Our target is a four-helix-bundle protein of the PA2169 family, from Acidimicrobiia. The site is a largely helical face, where exposed hydrophobic side chains lie beside polar and acidic ones.

Here is the target: MSTDEAVTKDLLQTLEDGREGYAKGAEKLGELDQPALVTTFNEMSAQRQTFADELQGMANAYGDDPDRSGSVAAALHRGWMSLTDALTKDTPEAVLEAARQGDDHAVTEYEKALDNDDVSADLRAVVERQLAGIRAARDTVAALASSTD

And here is our starting design, a 91-residue minibinder: SESDEEDVDENGDLTEAAERRLRDEFKRRLRRVLKEHYPDGVAEMSEKELDDEIEDYASSAISLGKKNIKQGLSVKKFEEALNAFIEAVVQ

Predicted starting complex, target first:
């Protein structure tokens, strides 16, 4: 498996986790009567889907296997969801903090991908652009989490 | 030493001692279940990567718990939520 193929598969998992997390967060925020946050979360979910589509287009050239990377990441995401579900009430603060944690994780995974010197110039350019978008999303969510306090 | 008495201070905030205890216990338990139940995934990570992930989730869980405790959640219920995290990881 090439470096580009391995990195792409790891990032695809990260992006799918983000897309799902934001979509589920938007559903909870709707139940919490937070329409402005619902709009923001749906936009963030759509961004993750767009980024995943871009990387999936590159991955189709590799001859895909099922994505097995990130079993630890999937387990941690499931744990986080169960923690938030177990609390006595859902709050906008809890949903925003879950999103902030997911974005911090995504930034870390993208930074690790860029630290790999064997990543091709074409993939590196895509990852750098996507990382800038993910950082902007993280900063937006962090600001919203602070103001909801 | 004597932790039973003061998990919440006079302002309704989680004490520093309780926070440290809950964070450290959660991190220890999480590391253990990840290594036990996802050995292949853990083997693909450096020790630093694993530690950073565990710390990130612990910090976020503690931050969320502190906010909920300030709003009336009991420390016991927060401990139950931390347990739910660990249980879901082993699923």
């Amino acid at each position: 498996m090439s470096t580009d193929e391995a990195v792409t598969k790891d990032l695809l998992q990260t992006l799918e986790d983000g897309r799902e997390g934001y979509a589920k967060g938007a559903e909870k925020l709707g139940e919490l009567d937070q329409p402005a946050l619902v709009t923001t979360f749906n936009e963030m979910s759509a961004q993750r889907q767009t980024f995943a589509d871009e990387l999936q287009g590159m991955a189709n050239a590799y001859g895909d296997d099922p994505d097995r990377s990130g079993s630890v990441a999937a387990a941690l995401h499931r744990g986080w969801m169960s923690l938030t579900d177990a609390l006595t009430k859902d709050t906008p603060e809890a949903v925003l903090e879950a999103a902030r944690q997911g974005d911090d994780h995504a930034v870390t995974e993208y930074e690790k991908a860029l630290d790999n010197d064997d990543v091709s110039a074409d993939l590196r350019a895509v990852v750098e652009r996507q990382l800038a978008g993910i950082r902007a999303a993280r900063d937006t969510v962090a600001a919203l989490a602070s103001s909801t306090d | 030493s004597e932790s039973d008495e003061e998990d919440v201070d006079e302002n309704g905030d989680l004490t520093e001692a309780a926070e440290r205890r809950l964070r450290d216990e959660f991190k220890r338990r999480l590391r253990r279940v990840l290594k036990e139940h996802y050995p292949d995934g853990v083997a693909e990570m450096s020790e630093k990567e694993l530690d950073d992930e565990i710390e990130d989730y612990a910090s976020s869980a503690i931050s969320l718990g502190k906010k909920n405790i300030k709003q009336g959640l009991s420390v016991k219920k927060f401990e139950e939520a931390l347990n739910a995290f660990i249980e879901a990881v082993v699923q």

Everything we will see is computational: structures and outcomes alike come from prediction, not from an assay.

At the start, the binder's third and fourth helices cover the target's Leu76, Trp80, Leu83 and Leu87, while the binder's Tyr38 hydrogen-bonds to the target's Arg78. Every swap is made in the binder, and we compare each variant with the baseline, the best design so far.

We begin with Ser60Asn/Ala61Val/Ser74Gln, and the model reports essentially unaltered binding. On the third helix, Asn60 stays against the target's Trp80 but trades serine's hydrogen bond to Gln101 for one to His105. Val61 rests on the target's Trp80 and Leu83, which alanine only grazed, while loop position 74 makes no lasting contact either way. The added packing brings no net gain, and we keep the starting design.

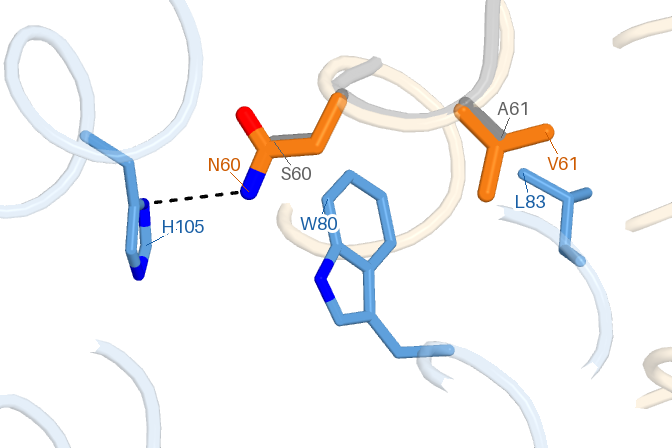
Ser60Asn and Ala61Val beside the target's Trp80, Leu83 and His105, with the old binder laid onto the new pose; in close-ups, old side chains are gray, new ones orange and target residues blue. Each close-up shows one of several predicted models, with close polar atoms joined by dashes; the text counts only contacts that most of the models share.

For Gly41Ala/Gln71Lys, the model expects binding to hold. Position 41, on the second helix, only skims the target's Ser71 and Val72, with or without a methyl group. Position 71, on the third, shifts from brushing the target's Thr91 and Glu93 to brushing Lys89. Neither engages firmly, and the baseline stays.

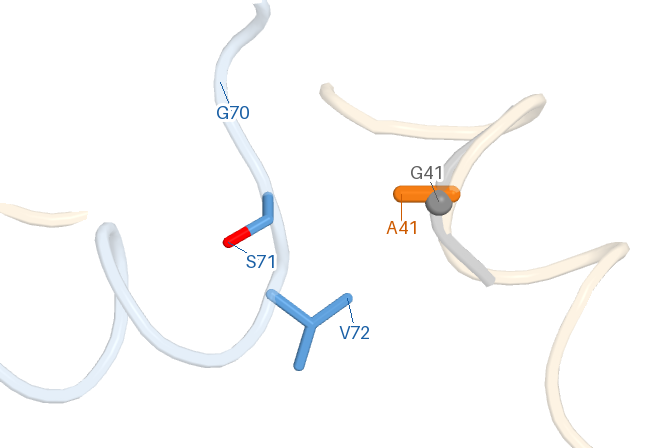
Gly41Ala near the target's Gly70, Ser71 and Val72, with the old binder laid onto the new pose.

If we apply Glu53Leu, predicted binding stays flat. This third-helix leucine settles on the target's Leu76, a natural hydrophobic partner that glutamate hardly reached. But the binder's Met45 leaves the target's Val72, so gains and losses may cancel. We leave the swap aside.

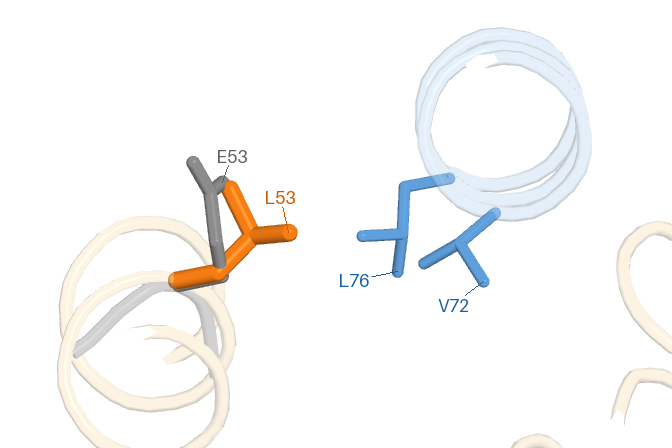
Glu53Leu with the target's Val72 and Leu76, the old binder laid onto the new pose.

The prediction for Glu53Tyr/Leu73Phe is little change in binding. Tyr53 also lies against the target's Leu76, and Phe73, in a loop, turns a glancing touch on the target's Leu87 into packing. Aromatic bulk at these spots offers no evident advantage, so the baseline stands.

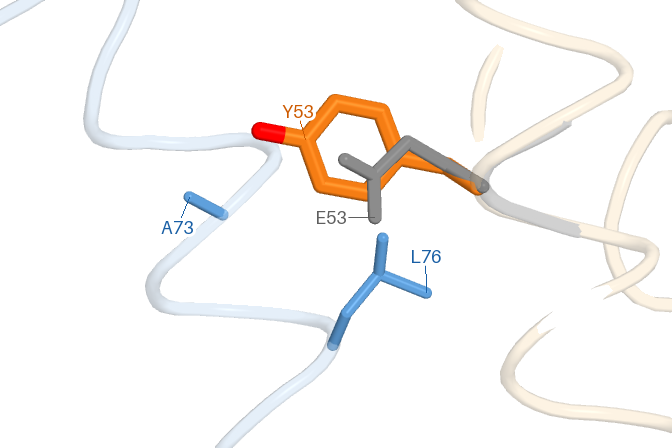
Glu53Tyr with the target's Ala73 and Leu76, the old binder laid onto the new pose.

For Ser60Asn/Asn68Leu, the model expects binding to rise. Asn60 keeps the contact with the target's Trp80, though the hydrogen bond to Gln101 goes. Further along the third helix, Asn68 scarcely met the target, whereas Leu68 nestles against its Leu87 and Ala94. Covering that nonpolar patch is a plausible explanation, but the swaps arrive together. Both enter the baseline.

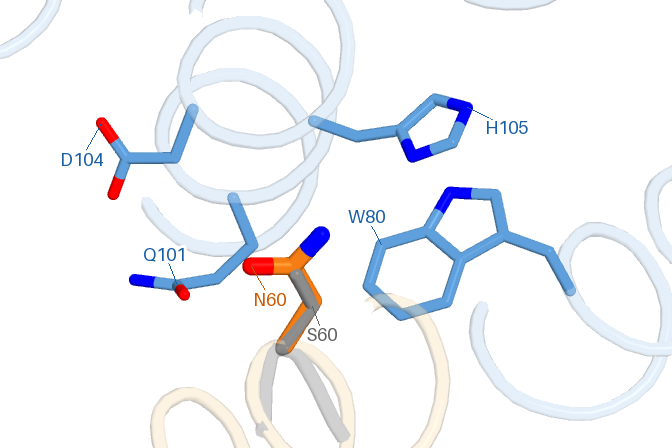
Ser60Asn among the target's Trp80, Gln101, Asp104 and His105, with the old binder laid onto the new pose.

Apply Ala61Val/Gln71Lys/Ala84Lys, and predicted binding goes up. Val61 again reaches the target's Trp80 and Leu83, and Lys71 forms a salt bridge with the target's Asp149, where glutamine only brushed Glu93. On the fourth helix, Lys84 keeps a backbone hydrogen bond to the target's Ser82 and adds contact with Ala86. Val61 and Lys71 each appeared earlier without a net gain, so Lys84 or the new context may matter. We carry all three forward.

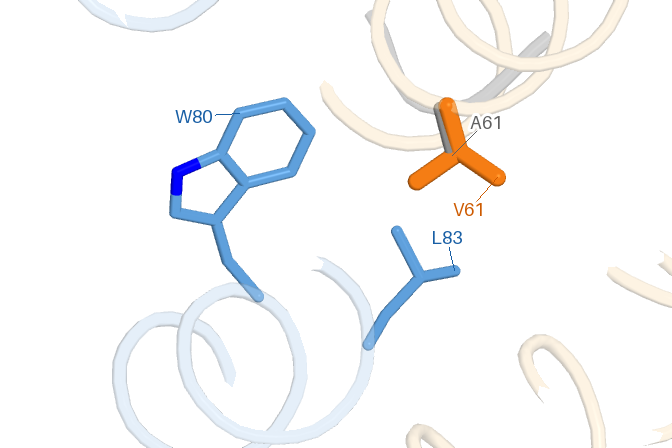
Ala61Val beside the target's Trp80 and Leu83.

With Glu53Asp/Phe85Ile, the model reports impaired binding. The shorter Asp53 loses the salt bridge that glutamate makes to the target's Lys112 in this baseline. On the fourth helix, Phe85 spanned the target's Leu76, Gly79, Trp80 and Leu83, but isoleucine reaches only Gly79 and Leu83. The binder's Tyr57 and Asn60 also stop packing against that tryptophan. A broad ring probably suits this hollow, though either swap could contribute, and we keep neither.

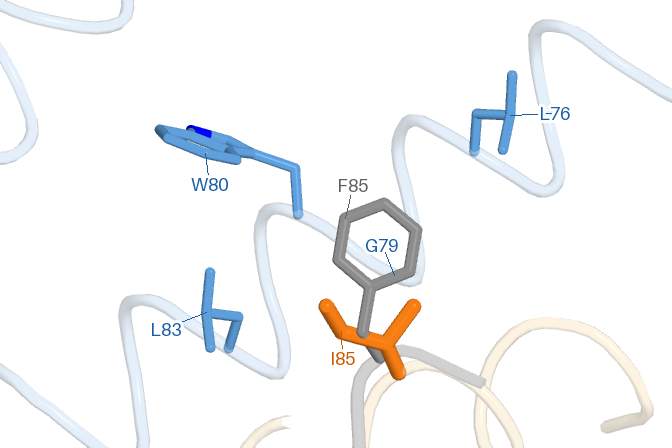
Phe85Ile with the target's Leu76, Gly79, Trp80 and Leu83.

For Lys67Phe, the model expects stronger binding. This third-helix lysine made a salt bridge with the target's Glu97, but also sat near the positively charged Arg100. Phenylalanine lies against the target's Glu93 and Glu97, presumably using the nonpolar stems of those side chains. That packing, and relief from repulsion, seem to outweigh the lost salt bridge. Phe67 joins the baseline.

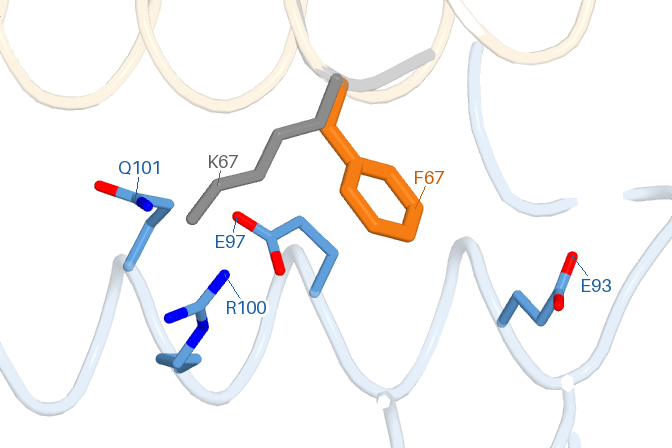
Lys67Phe among the target's Glu93, Glu97, Arg100 and Gln101.

If we make Phe67Lys/Lys84Ala, predicted binding goes down. Lys67 regains its salt bridge to the target's Glu97, along with its uneasy proximity to Arg100, and gives up the ring's packing. Ala84 retains the backbone bond to the target's Ser82 but loses Ala86. This agrees with the previous comparison at position 67, without telling us what Lys84 is worth alone. The baseline is unchanged.

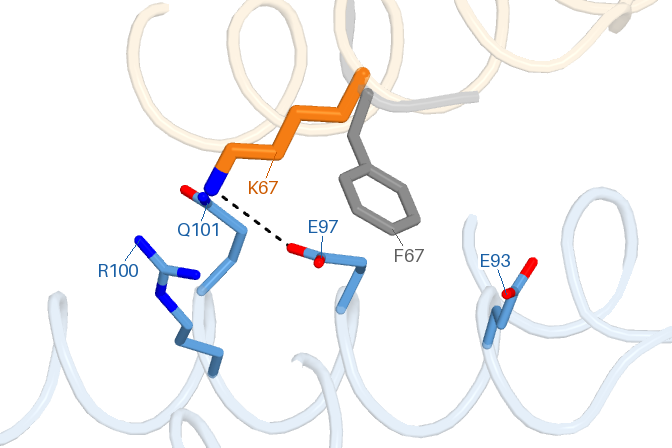
Phe67Lys among the target's Glu93, Glu97, Arg100 and Gln101.

The model's verdict on Asn60Phe/Phe78Trp is weaker binding. Phe60 adds packing on the target's His105 while keeping Trp80, but the binder's Asp56 loses its hydrogen bond to that histidine. On the fourth helix, Trp78 hardly meets the target's Leu87, where phenylalanine sat snugly. The larger rings may fit their spaces poorly, and we discard both.

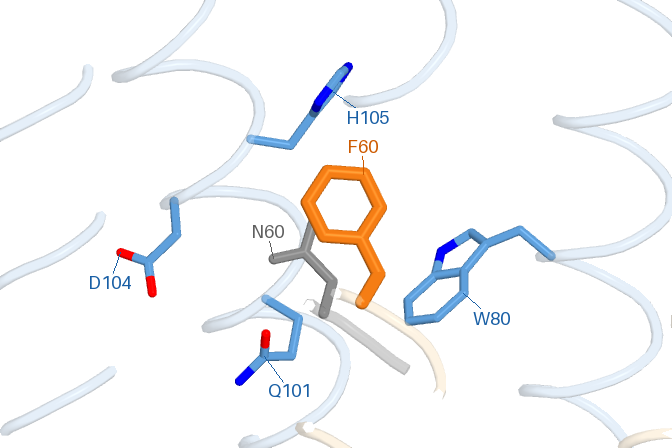
Asn60Phe among the target's Trp80, Gln101, Asp104 and His105.

For Asp56Asn/Val61Ala/Phe67Val, the model expects binding to fall sharply. On the third helix, Asn56 preserves the hydrogen bond to the target's His105 and removes a like-charge pairing with Glu109, but loses contact with Thr108. Ala61 retreats from the target's Trp80 and Leu83, and Val67 holds Glu97 without Glu93. Thinner packing along this helix is a likely cause, though we cannot divide the blame. We stay with the baseline.

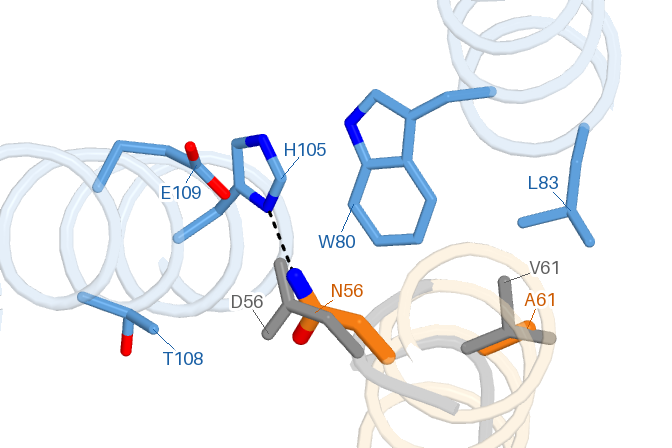
Asp56Asn and Val61Ala with the target's Trp80, Leu83, His105, Thr108 and Glu109.

Apply Asp40Glu, and predicted binding stays about level. Neither side chain at this second-helix position has a stable contact with the target, so lengthening it while keeping its charge has little to act on. We do not adopt it.

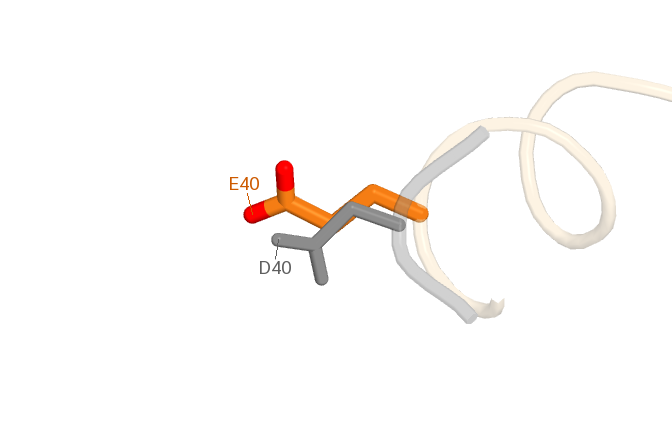
Asp40Glu, with no target residue close enough to be drawn.

For Glu53Leu/Ser63Gly, the model reports improved binding. Leu53 gives up the salt bridge to the target's Lys112, escapes the like charge of Glu109 and leans on Leu76. Position 63, on the same helix, only grazes the target's Glu97 and Gln101, before and after. Since Glu53Leu alone made little difference to the starting design, the gain could come from glycine or from the altered background; the contacts do not settle it. Both swaps go forward.

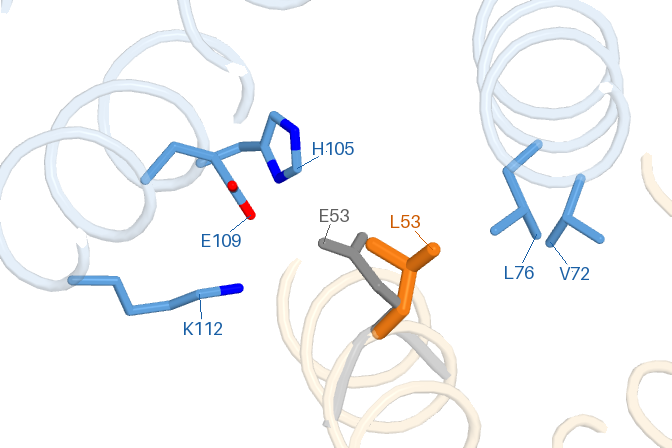
Glu53Leu with the target's Val72, Leu76, His105, Glu109 and Lys112.

For Leu68Ala, the model expects a large drop in binding. Leucine covered the target's Leu87 and Ala94, while alanine makes no lasting contact. The binder's Leu73 also leaves the target's Leu87, and new contacts from the binder's Leu64 and Phe67 do not compensate. This single swap isolates position 68 and suggests that it needs enough hydrophobic reach to fill the patch. We keep leucine.

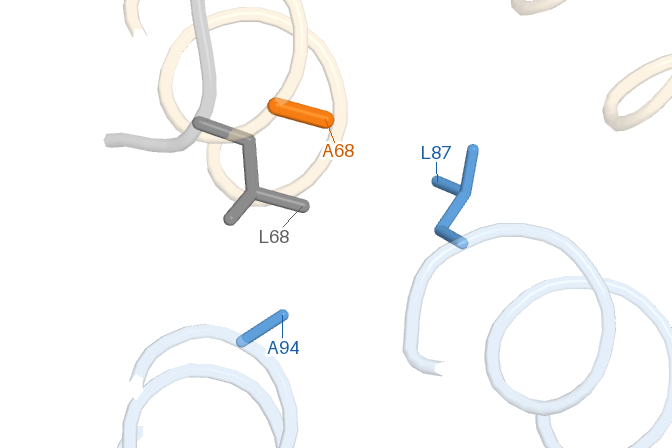
Leu68Ala beside the target's Leu87 and Ala94.

If we introduce Leu64Val/Leu68Val, predicted binding declines. Val64, also on the third helix, keeps the target's Leu87 and Ala98, loses Glu97 and picks up Trp80 and Gln101. Val68 only just reaches the target's Leu87 and Ala94. The pair fits the idea that length matters at 68 as well as hydrophobicity, though Val64 may share the cost. Both leucines stay.

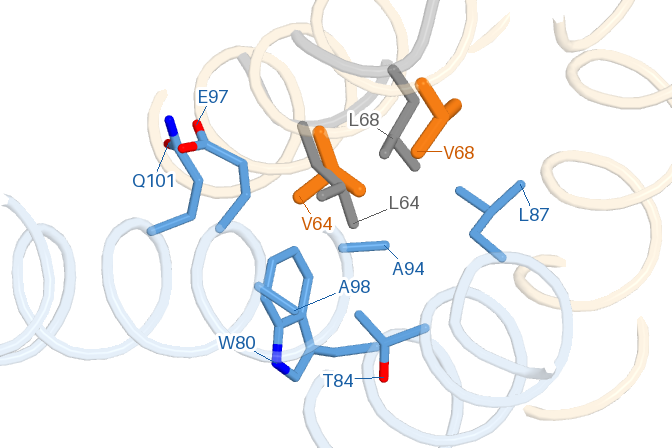
Leu64Val and Leu68Val with the target's Trp80, Thr84, Leu87, Ala94, Glu97, Ala98 and Gln101.

The prediction for Tyr38Gln/Leu64Arg is severely impaired binding. From its loop, Tyr38 lay against the target's Ser71 and Ala75 and hydrogen-bonded to Arg78; glutamine keeps none of this. Arg64 meets the target's Thr84 and Ala98 but leaves Leu87 and Glu97, bringing a charge to a largely nonpolar spot. Either change could be costly, and we take neither.

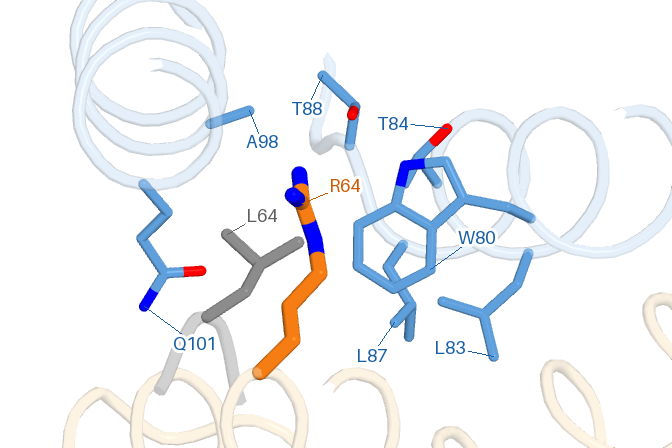
Leu64Arg with the target's Trp80, Leu83, Thr84, Leu87, Thr88, Ala98 and Gln101.

The best design overall therefore carries Glu53Leu/Ser60Asn/Ala61Val/Ser63Gly/Lys67Phe/Asn68Leu/Gln71Lys/Ala84Lys. It is predicted to bind far better than the start, and the model is confident in its interface.

Here is its sequence: SESDEEDVDENGDLTEAAERRLRDEFKRRLRRVLKEHYPDGVAEMSEKELDDLIEDYASNVIGLGKFLIKKGLSVKKFEEALNKFIEAVVQ

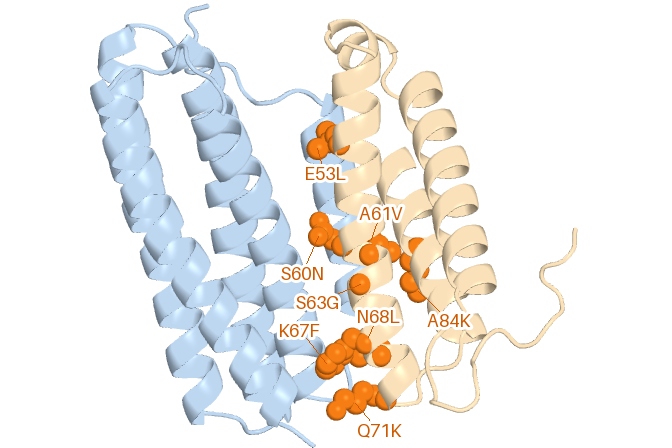
The whole final complex, with the target pale blue, the binder pale orange and side chains that differ from the start as orange spheres.

So what does this target want? The predictions favor continuous hydrophobic cover from its Leu76, through Trp80 and Leu83, to Leu87 and Ala94. The clearest evidence, from single swaps, is for leucine at binder position 68, against the target's Leu87 and Ala94, and phenylalanine at 67, across the target's Glu93 and Glu97.

Combined swaps give more tentative support to a broad ring at binder position 85, valine at 61, leucine at 64, phenylalanine at 78, and tyrosine at 38, which both packs and hydrogen-bonds. The favored design also places Leu53 and Tyr57 on the target's Leu76, and has modest polar side chains, Asp56 and Asn60, bonding to the target's His105 and Gln101. The individual worth of the binder's Gly63, Lys71 and Lys84 remains unresolved.

The predictions argue against shortening the binder's hydrophobic anchors, above all Leu68, and against lysine at 67 near the target's Arg100, even with a salt bridge on offer. Less firmly, they discourage a charge at binder position 64 and bulkier rings at 60 and 78. And they give little reason to adjust positions such as 40, 41 and 74, where the side chains we tried scarcely meet the target.